Designing a small helical binder for a Nocardia DUF86 protein

How can a small protein cover exposed aromatic rings while also accommodating the acidic and basic side chains around them? That is the problem posed by this largely helical site on a DUF86 domain-containing protein from Nocardia. All structures and effects described here come from computation, and none from experiment.

Target sequence: MKQREERYLADIVLAAYQIATYLRDISRADFATDRLRQDAVVRQLEIIGEASSALSDATRADHPDIPWRDVRGMRNRLAHAYFDIDVELVYDTATRSAPDIAEAVFAIVAELHPAEVERILANKPAWLD

The starting binder, 63 residues in three helices: MSSDEKMMEGLHKIKDAVGEEDPKKLREATDMFAEAMKEEGYSDEEIADIAASGQAKIEKLEQ

Computed backbone of the complex, before any changes:
């Protein structure tokens, strides 16, 4: 069994959990003035982008339920964030696209890679139940 | 190297070039990212937007 790609899938979900942790009870307005939190969220979006880019074309073709167009759109938003941060775009990506990607990926991991489910759940924030 | 991997490499180089405040490296990294966007079939508008944003940052760093 090739275990490396299931780790990349798990990494996507874990990064989204970390984003949820960073944004717990954080309004759009609070986020806009919190540069440390903005940088922390951007870092997790980078991890999602990196893990998704490490997946093979065969894996991506096997999982059309994952919104791959949104993953590519997220990469463009990261480039803009490095040029000049757009806090509204980062917040929207972190609160909408990242959870949607993570939900689709978790469903695949839960079906196909039960060992990675244990790792994911061990790191899941308690309030996300 | 896949075009997804080329995009992530370009993105990392953009981050590094901005952190180093190196406009020459930023131009090279931005061009790499835009070329990978073309390979992935991004629209001309999306690619032009990245190029314009990168150029604006380059000019800011050159000041």
């Amino acid at each position: 069994m090739k275990q490396r790609e299931e780790r990349y899938l798990a990494d996507i979900v874990l990064a989204a959990y970390q984003i949820a942790t960073y944004l717990r009870d954080i309004s759009r307005a609070d986020f806009a003035t919190d540069r440390l939190r903005q940088d922390a969220v951007v870092r997790q979006l980078e991890i999602i982008g990196e893990a998704s880019s490490a997946l093979s074309d065969a894996t991506r073709a096997d999982h059309p339920d994952i919104p791959w167009r949104d993953v590519r759109g997220m990469r463009n938003r990261l480039a803009h964030a490095y040029f000049d941060i757009d806090v509204e775009l980062v917040y929207d990506t972190a609160t909408r696209s990242a959870p949607d990607i993570a939900e689709a990926v978790f469903a695949i991991v839960a079906e196909l890679h039960p060992a990675e489910v244990e790792r994911i759940l061990a790191n899941k924030p308690a309030w996300l139940d | 190297m896949s075009s997804d991997e080329k995009m992530m490499e370009g993105l990392h180089k953009i981050k590094d070039a901005v952190g180093e405040e190196d406009p020459k490296k930023l131009r090279e990294a931005t061009d790499m990212f835009a070329e990978a966007m073309k390979e992935e079939g991004y629209s001309d508008e999306e690619i032009a937007d990245i190029a314009a944003s990168g150029q604006a940052k380059i000019e800011k760093l050159e000041q």

Every substitution is in the binder, and each design is compared with the parent sequence, meaning the best one up to that point.

What does D4E/L11R/E46D do? In the first helix, D4 forms salt bridges with target R60 and R75, and L11 rests against target L78, A79 and Y82. The binder's E46, in the third helix, only grazes target N76. The design ranks far worse, with no reliable bound arrangement. Placing arginine in a nonpolar patch is a plausible cause, although the three substitutions cannot be separated.

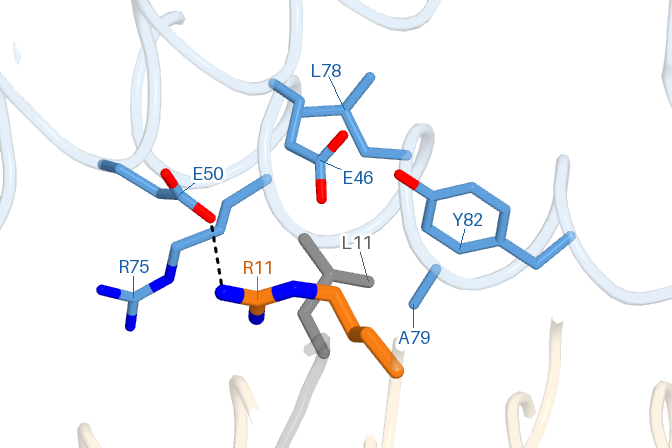
L11R is shown with target L78, A79 and Y82, with the old side chain in gray, the new one in orange and target residues in blue. Here and below, any dashes link polar atoms that lie close in one sampled model; the text counts only contacts that most of the models share.

How does L11K fare alone, replacing the leucine that touches target L78, A79 and Y82? Predicted affinity falls sharply, and the binder's placement becomes uncertain. Burying a charged group costs it its surrounding water, and this patch probably offers little compensation.

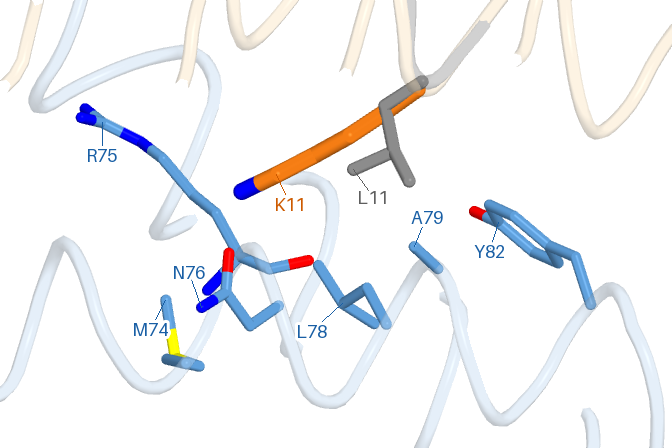
L11K is laid onto the parent's pose beside target L78, A79 and Y82.

What follows from K57N, where the third-helix lysine lies against target F83? It is computed to be strongly unfavorable. Asparagine still touches F83, while target N76 trades contact with binder Y42 for binder I50. A longer side chain may cover the ring better, but these contacts do not explain so large a loss.

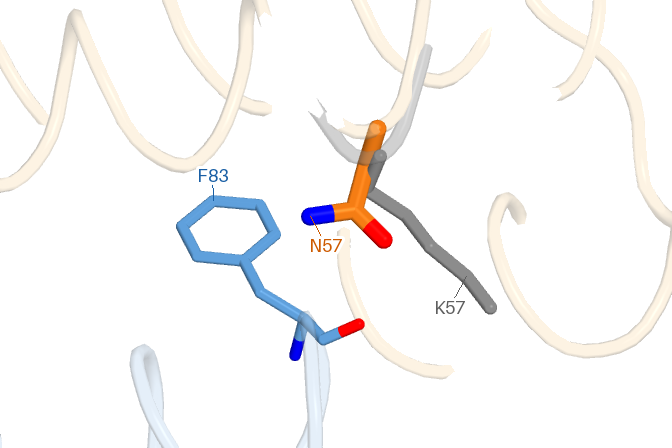
K57N is shown with target F83.

What about K15L/L26E/F33Y? K15 pairs with target E46 and touches Y82, while in the second helix L26 meets target F83 and F33 meets target A79. This design ranks much worse and has no dependable binding geometry. It removes a salt bridge and adds polar groups at nonpolar contacts, and any of these could be responsible.

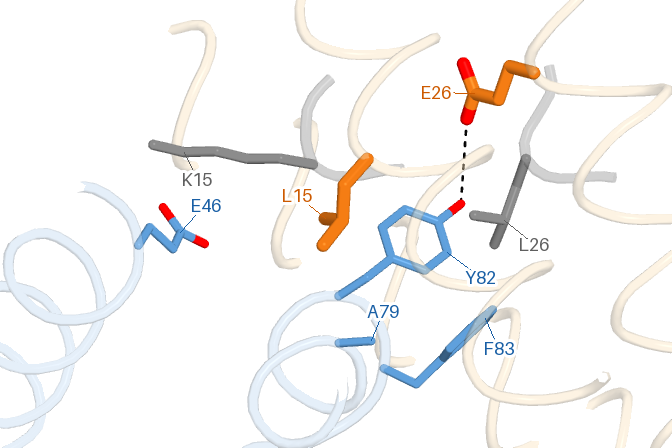
K15L and L26E are shown with target E46, A79, Y82 and F83.

How does L26Q alone affect the contact with target F83? It is predicted to impair binding severely. Glutamine makes no lasting contact with the target, although binder V18 now reaches F83. The ring appears to need a hydrophobic partner at position 26.

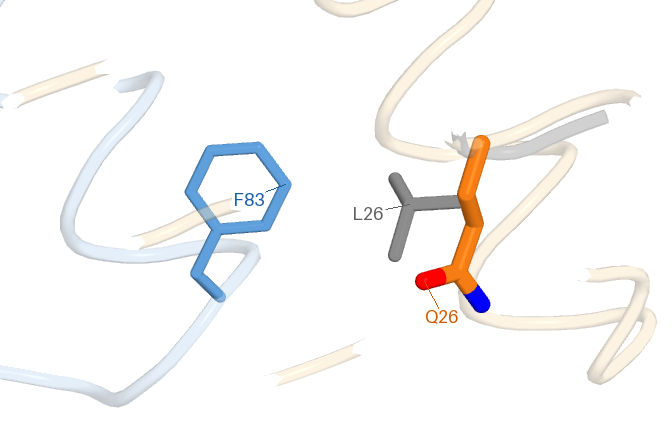
L26Q is shown with target F83.

What happens when L11E puts an acid in place of the leucine facing target L78, A79 and Y82? The design ranks far below the parent sequence, and no trustworthy complex emerges. Since lysine and glutamate each fare badly here, the likely problem is the loss of nonpolar packing and the burial of a charge of either sign.

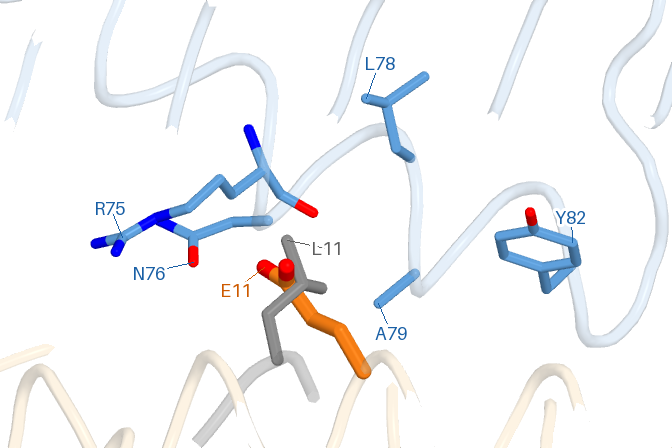
L11E is shown with target L78, A79 and Y82.

What is the effect of D4R/D49G/I50V? D4 pairs with target R60 and R75, while in the third helix D49 hydrogen-bonds to target H80 and I50 leans on the same histidine. Predicted affinity rises, and this becomes the parent sequence. R4 forms a salt bridge with target D57 and a hydrogen bond to the backbone of target L55, despite lying near the positive R60 and R75. G49 hardly reaches H80, but V50 touches both H80 and F83. The gain cannot be assigned to one substitution from this design alone.

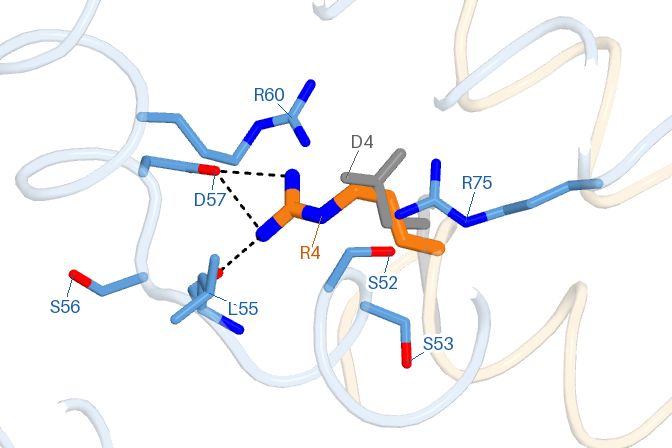
D4R is shown with target L55, D57, R60 and R75.

What if R4D restores aspartate, replacing the arginine that engages target D57 and L55, while G49 and V50 stay? The design ranks worse. D4 regains its salt bridges to target R60 and R75, but the bonds to D57 and L55 disappear, as does the pairing of binder E40 with target R72. Arginine therefore contributes in this background, perhaps because reaching the acid and the backbone outweighs the repulsion from nearby arginines.

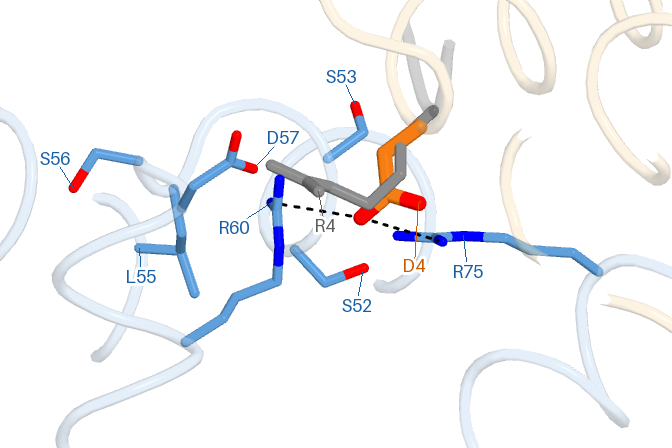
R4D is shown with target L55, D57, R60 and R75.

How does S53L fare, given that this third-helix serine hydrogen-bonds to target H80 and touches F83? It is computed to be highly unfavorable. Leucine contacts both rings but cannot make the hydrogen bond, and binder V50 loses H80. The larger side chain may crowd a space suited to a small polar group.

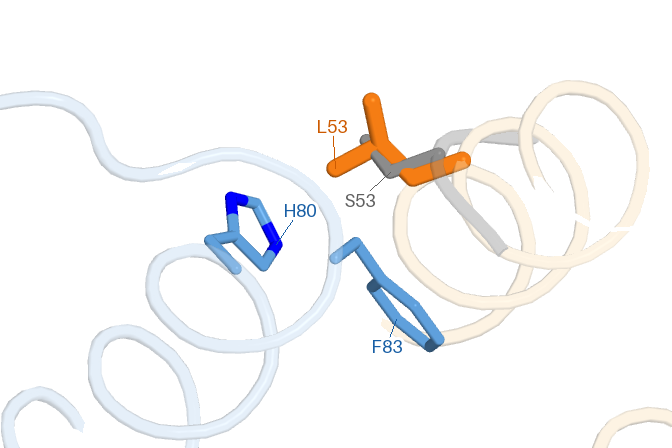
Binder S53L is shown with target H80 and F83.

What does R4L/K15L/E40Q do? R4 pairs with target D57, K15 with target E46, and E40, in the second helix, with target R72. Predicted affinity drops steeply, and the bound position is unresolved. All three replacements are uncharged, so lost salt bridges are a reasonable explanation, though their separate costs are unknown.

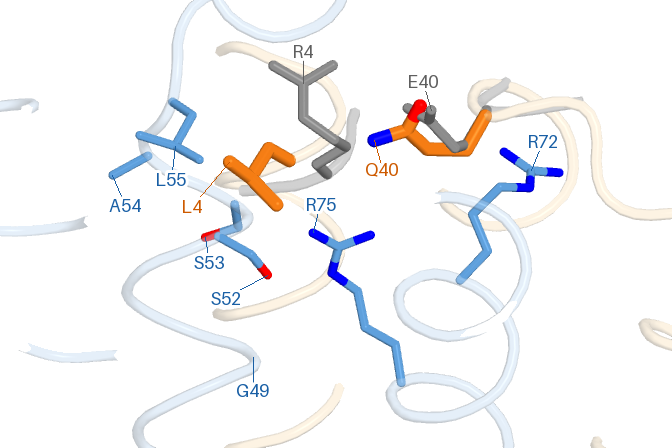
R4L and E40Q are laid onto the parent's pose near target L55, R72 and R75.

What about S53D, at the binder serine that contacts target H80 and F83? This ranks far worse. Aspartate keeps a hydrogen bond to H80, but elsewhere binder R4 loses its bonds to target D57 and L55. The hydrogen bond alone is evidently insufficient. Both leucine and aspartate are larger than serine, which suggests a tight space, and a charge beside F83 may add to the cost.

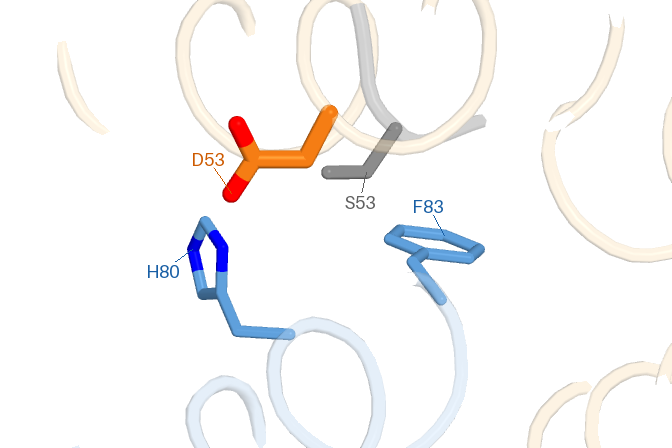
Binder S53D is shown with target H80 and F83.

What results from I14V/E40Q/E46Y? I14, in the first helix, touches target F83, E40 pairs with target R72, and binder E46 skims target N76. The combination is predicted to impair binding greatly and yields no credible docked structure. Reduced ring coverage, a lost charge or the added bulk of tyrosine could each contribute.

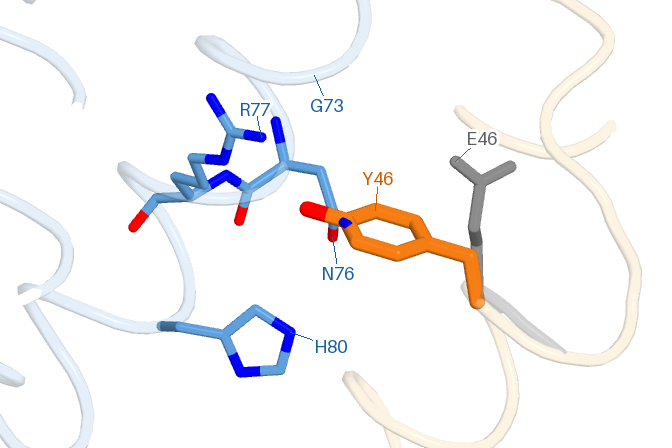
Binder E46Y is laid onto the parent's pose near target G73, N76, R77 and H80.

How does M8N compare, when this first-helix methionine spans target G49, E50 and R75? Predicted affinity falls a long way. Asparagine keeps E50 and gains a hydrogen bond to target S53, but no longer reaches G49 or R75. A short polar group probably cannot replace the surface covered by a long, flexible, nonpolar one.

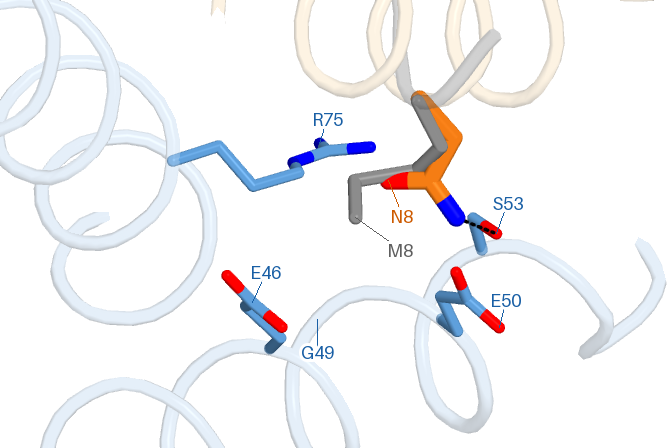
M8N is shown with target G49, E50, S53 and R75.

What does E5F do near the start of the first helix, where glutamate touches target S53? The design ranks much worse. Phenylalanine finds no steady partner on the target, so it seems to add hydrophobic surface for no return. The small change in contacts does not account for the size of the drop.

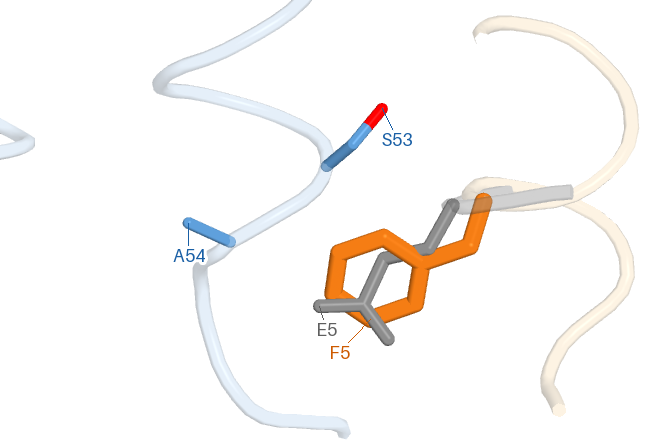
E5F is shown with target S53 and A54.

And what of R4S/E5F/K57R? R4 engages target D57 and L55, E5 touches target S53, and K57 lies on target F83. The set is computed to be unfavorable, though less so than E5F alone. S4 hydrogen-bonds to target R60 but lacks arginine's bonds, and F5 merely brushes target S53. R57 keeps the F83 contact and adds a hydrogen bond to its backbone. Either S4 or R57 may soften the cost of F5, but neither is tested alone.

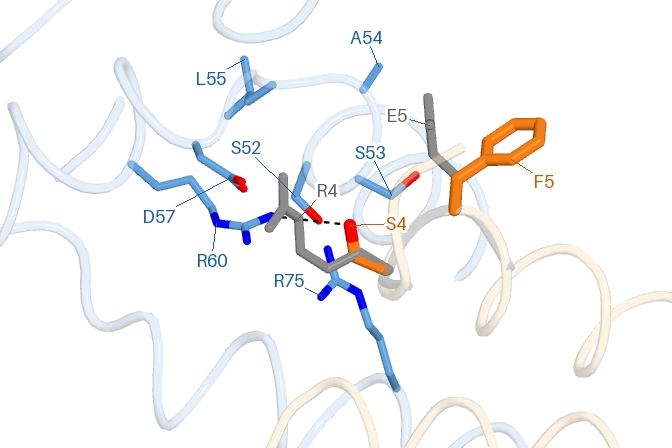
R4S and E5F are shown with target S53, L55, D57 and R60.

How does R4D/M8D/H12E fare? Along the first helix, R4 pairs with target D57, M8 covers target G49, E50 and R75, and H12 hydrogen-bonds to target E50. It ranks far below the parent sequence. D4 forms salt bridges with target R60 and R75, and D8 with R75, but D4 also lies near the negative target D57, and E12 makes no stable contact. Lost methionine packing and repulsion from the target's acids may outweigh the new pairings.

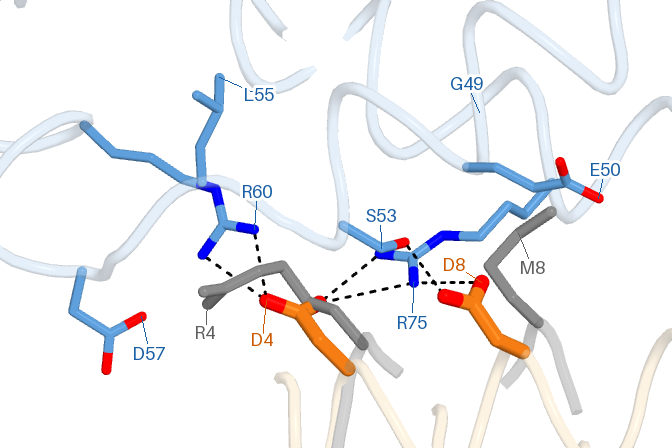
R4D and M8D are shown with target G49, E50, D57, R60 and R75.

What is the effect of V18H, at a first-helix valine that only just reaches target Y82? It is predicted to impair binding markedly. Histidine gains a hydrogen bond to the Y82 backbone, while binder K60 loses a salt bridge with target D84. The bulkier ring may disturb the fit, though the contacts leave the cause unclear.

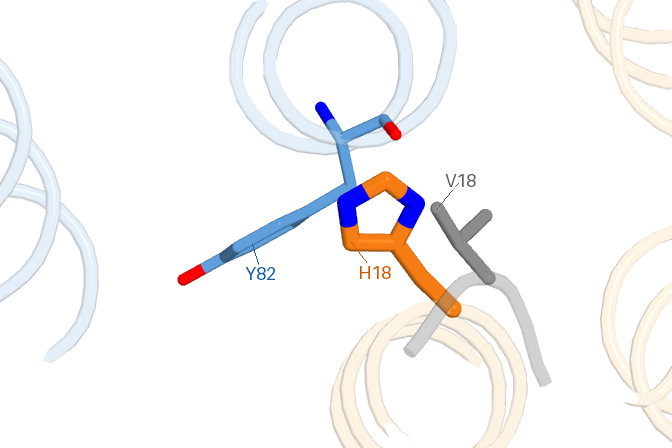
V18H is shown with target Y82.

What follows from Y42M, in the loop between the second and third helices, where tyrosine lies against target R72 and hydrogen-bonds to its backbone? The design ranks better and is carried forward. Methionine gives up the hydrogen bond but touches both R72 and target N76. Binder F33 also reaches N76, and binder I14 regains target Y82, while E40 stays against R72 without its salt bridge. A flexible side chain may let the surfaces settle together more closely.

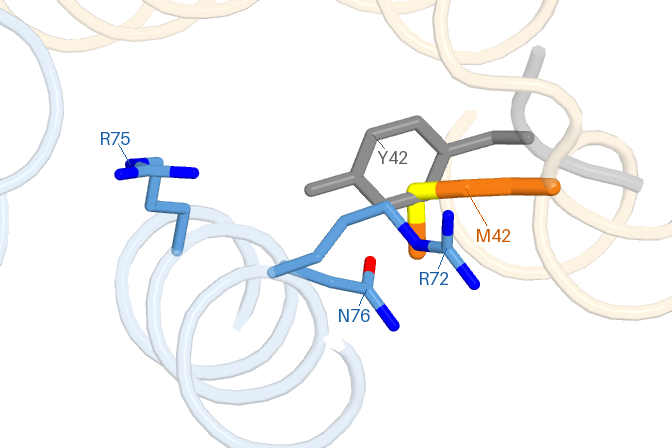
Y42M is shown with target R72, R75 and N76.

This design is the best overall. It carries D4R/Y42M/D49G/I50V, ranks better than the start and has a confidently predicted interface.

Its sequence: MSSREKMMEGLHKIKDAVGEEDPKKLREATDMFAEAMKEEGMSDEEIAGVAASGQAKIEKLEQ

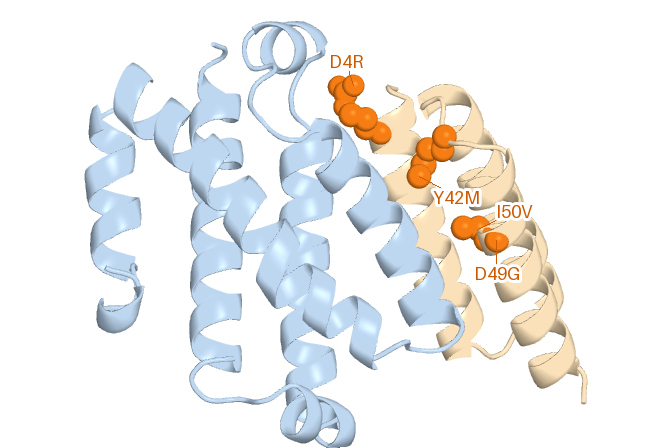
The final complex shows the target in pale blue and the binder in pale orange, with side chains that differ from the start as orange spheres.

The predictions favor a binder that covers target L78, A79, Y82 and F83 with nonpolar side chains. The evidence is clearest for leucine at binder positions 11 and 26, with I14, F33 and V50 also lining this surface. Methionine suits position 8, across target G49, E50 and R75, and position 42, against target R72 and N76. Beside target H80 and F83, small, neutral serine is preferred at position 53, and lysine is preferred over asparagine at position 57.

Among the charged contacts, the predictions favor arginine over aspartate at position 4, where it reaches target D57 and the L55 backbone. Binder K15 and H12 complement target E46 and E50, although neither is tested alone. The changes to avoid are charge at position 11, polar replacements at 8 and 26, larger side chains at 53, and the rings tried at 5 and 18. Against this target, an added hydrogen bond or salt bridge does not by itself mean higher predicted affinity, particularly when it comes at the expense of nonpolar packing.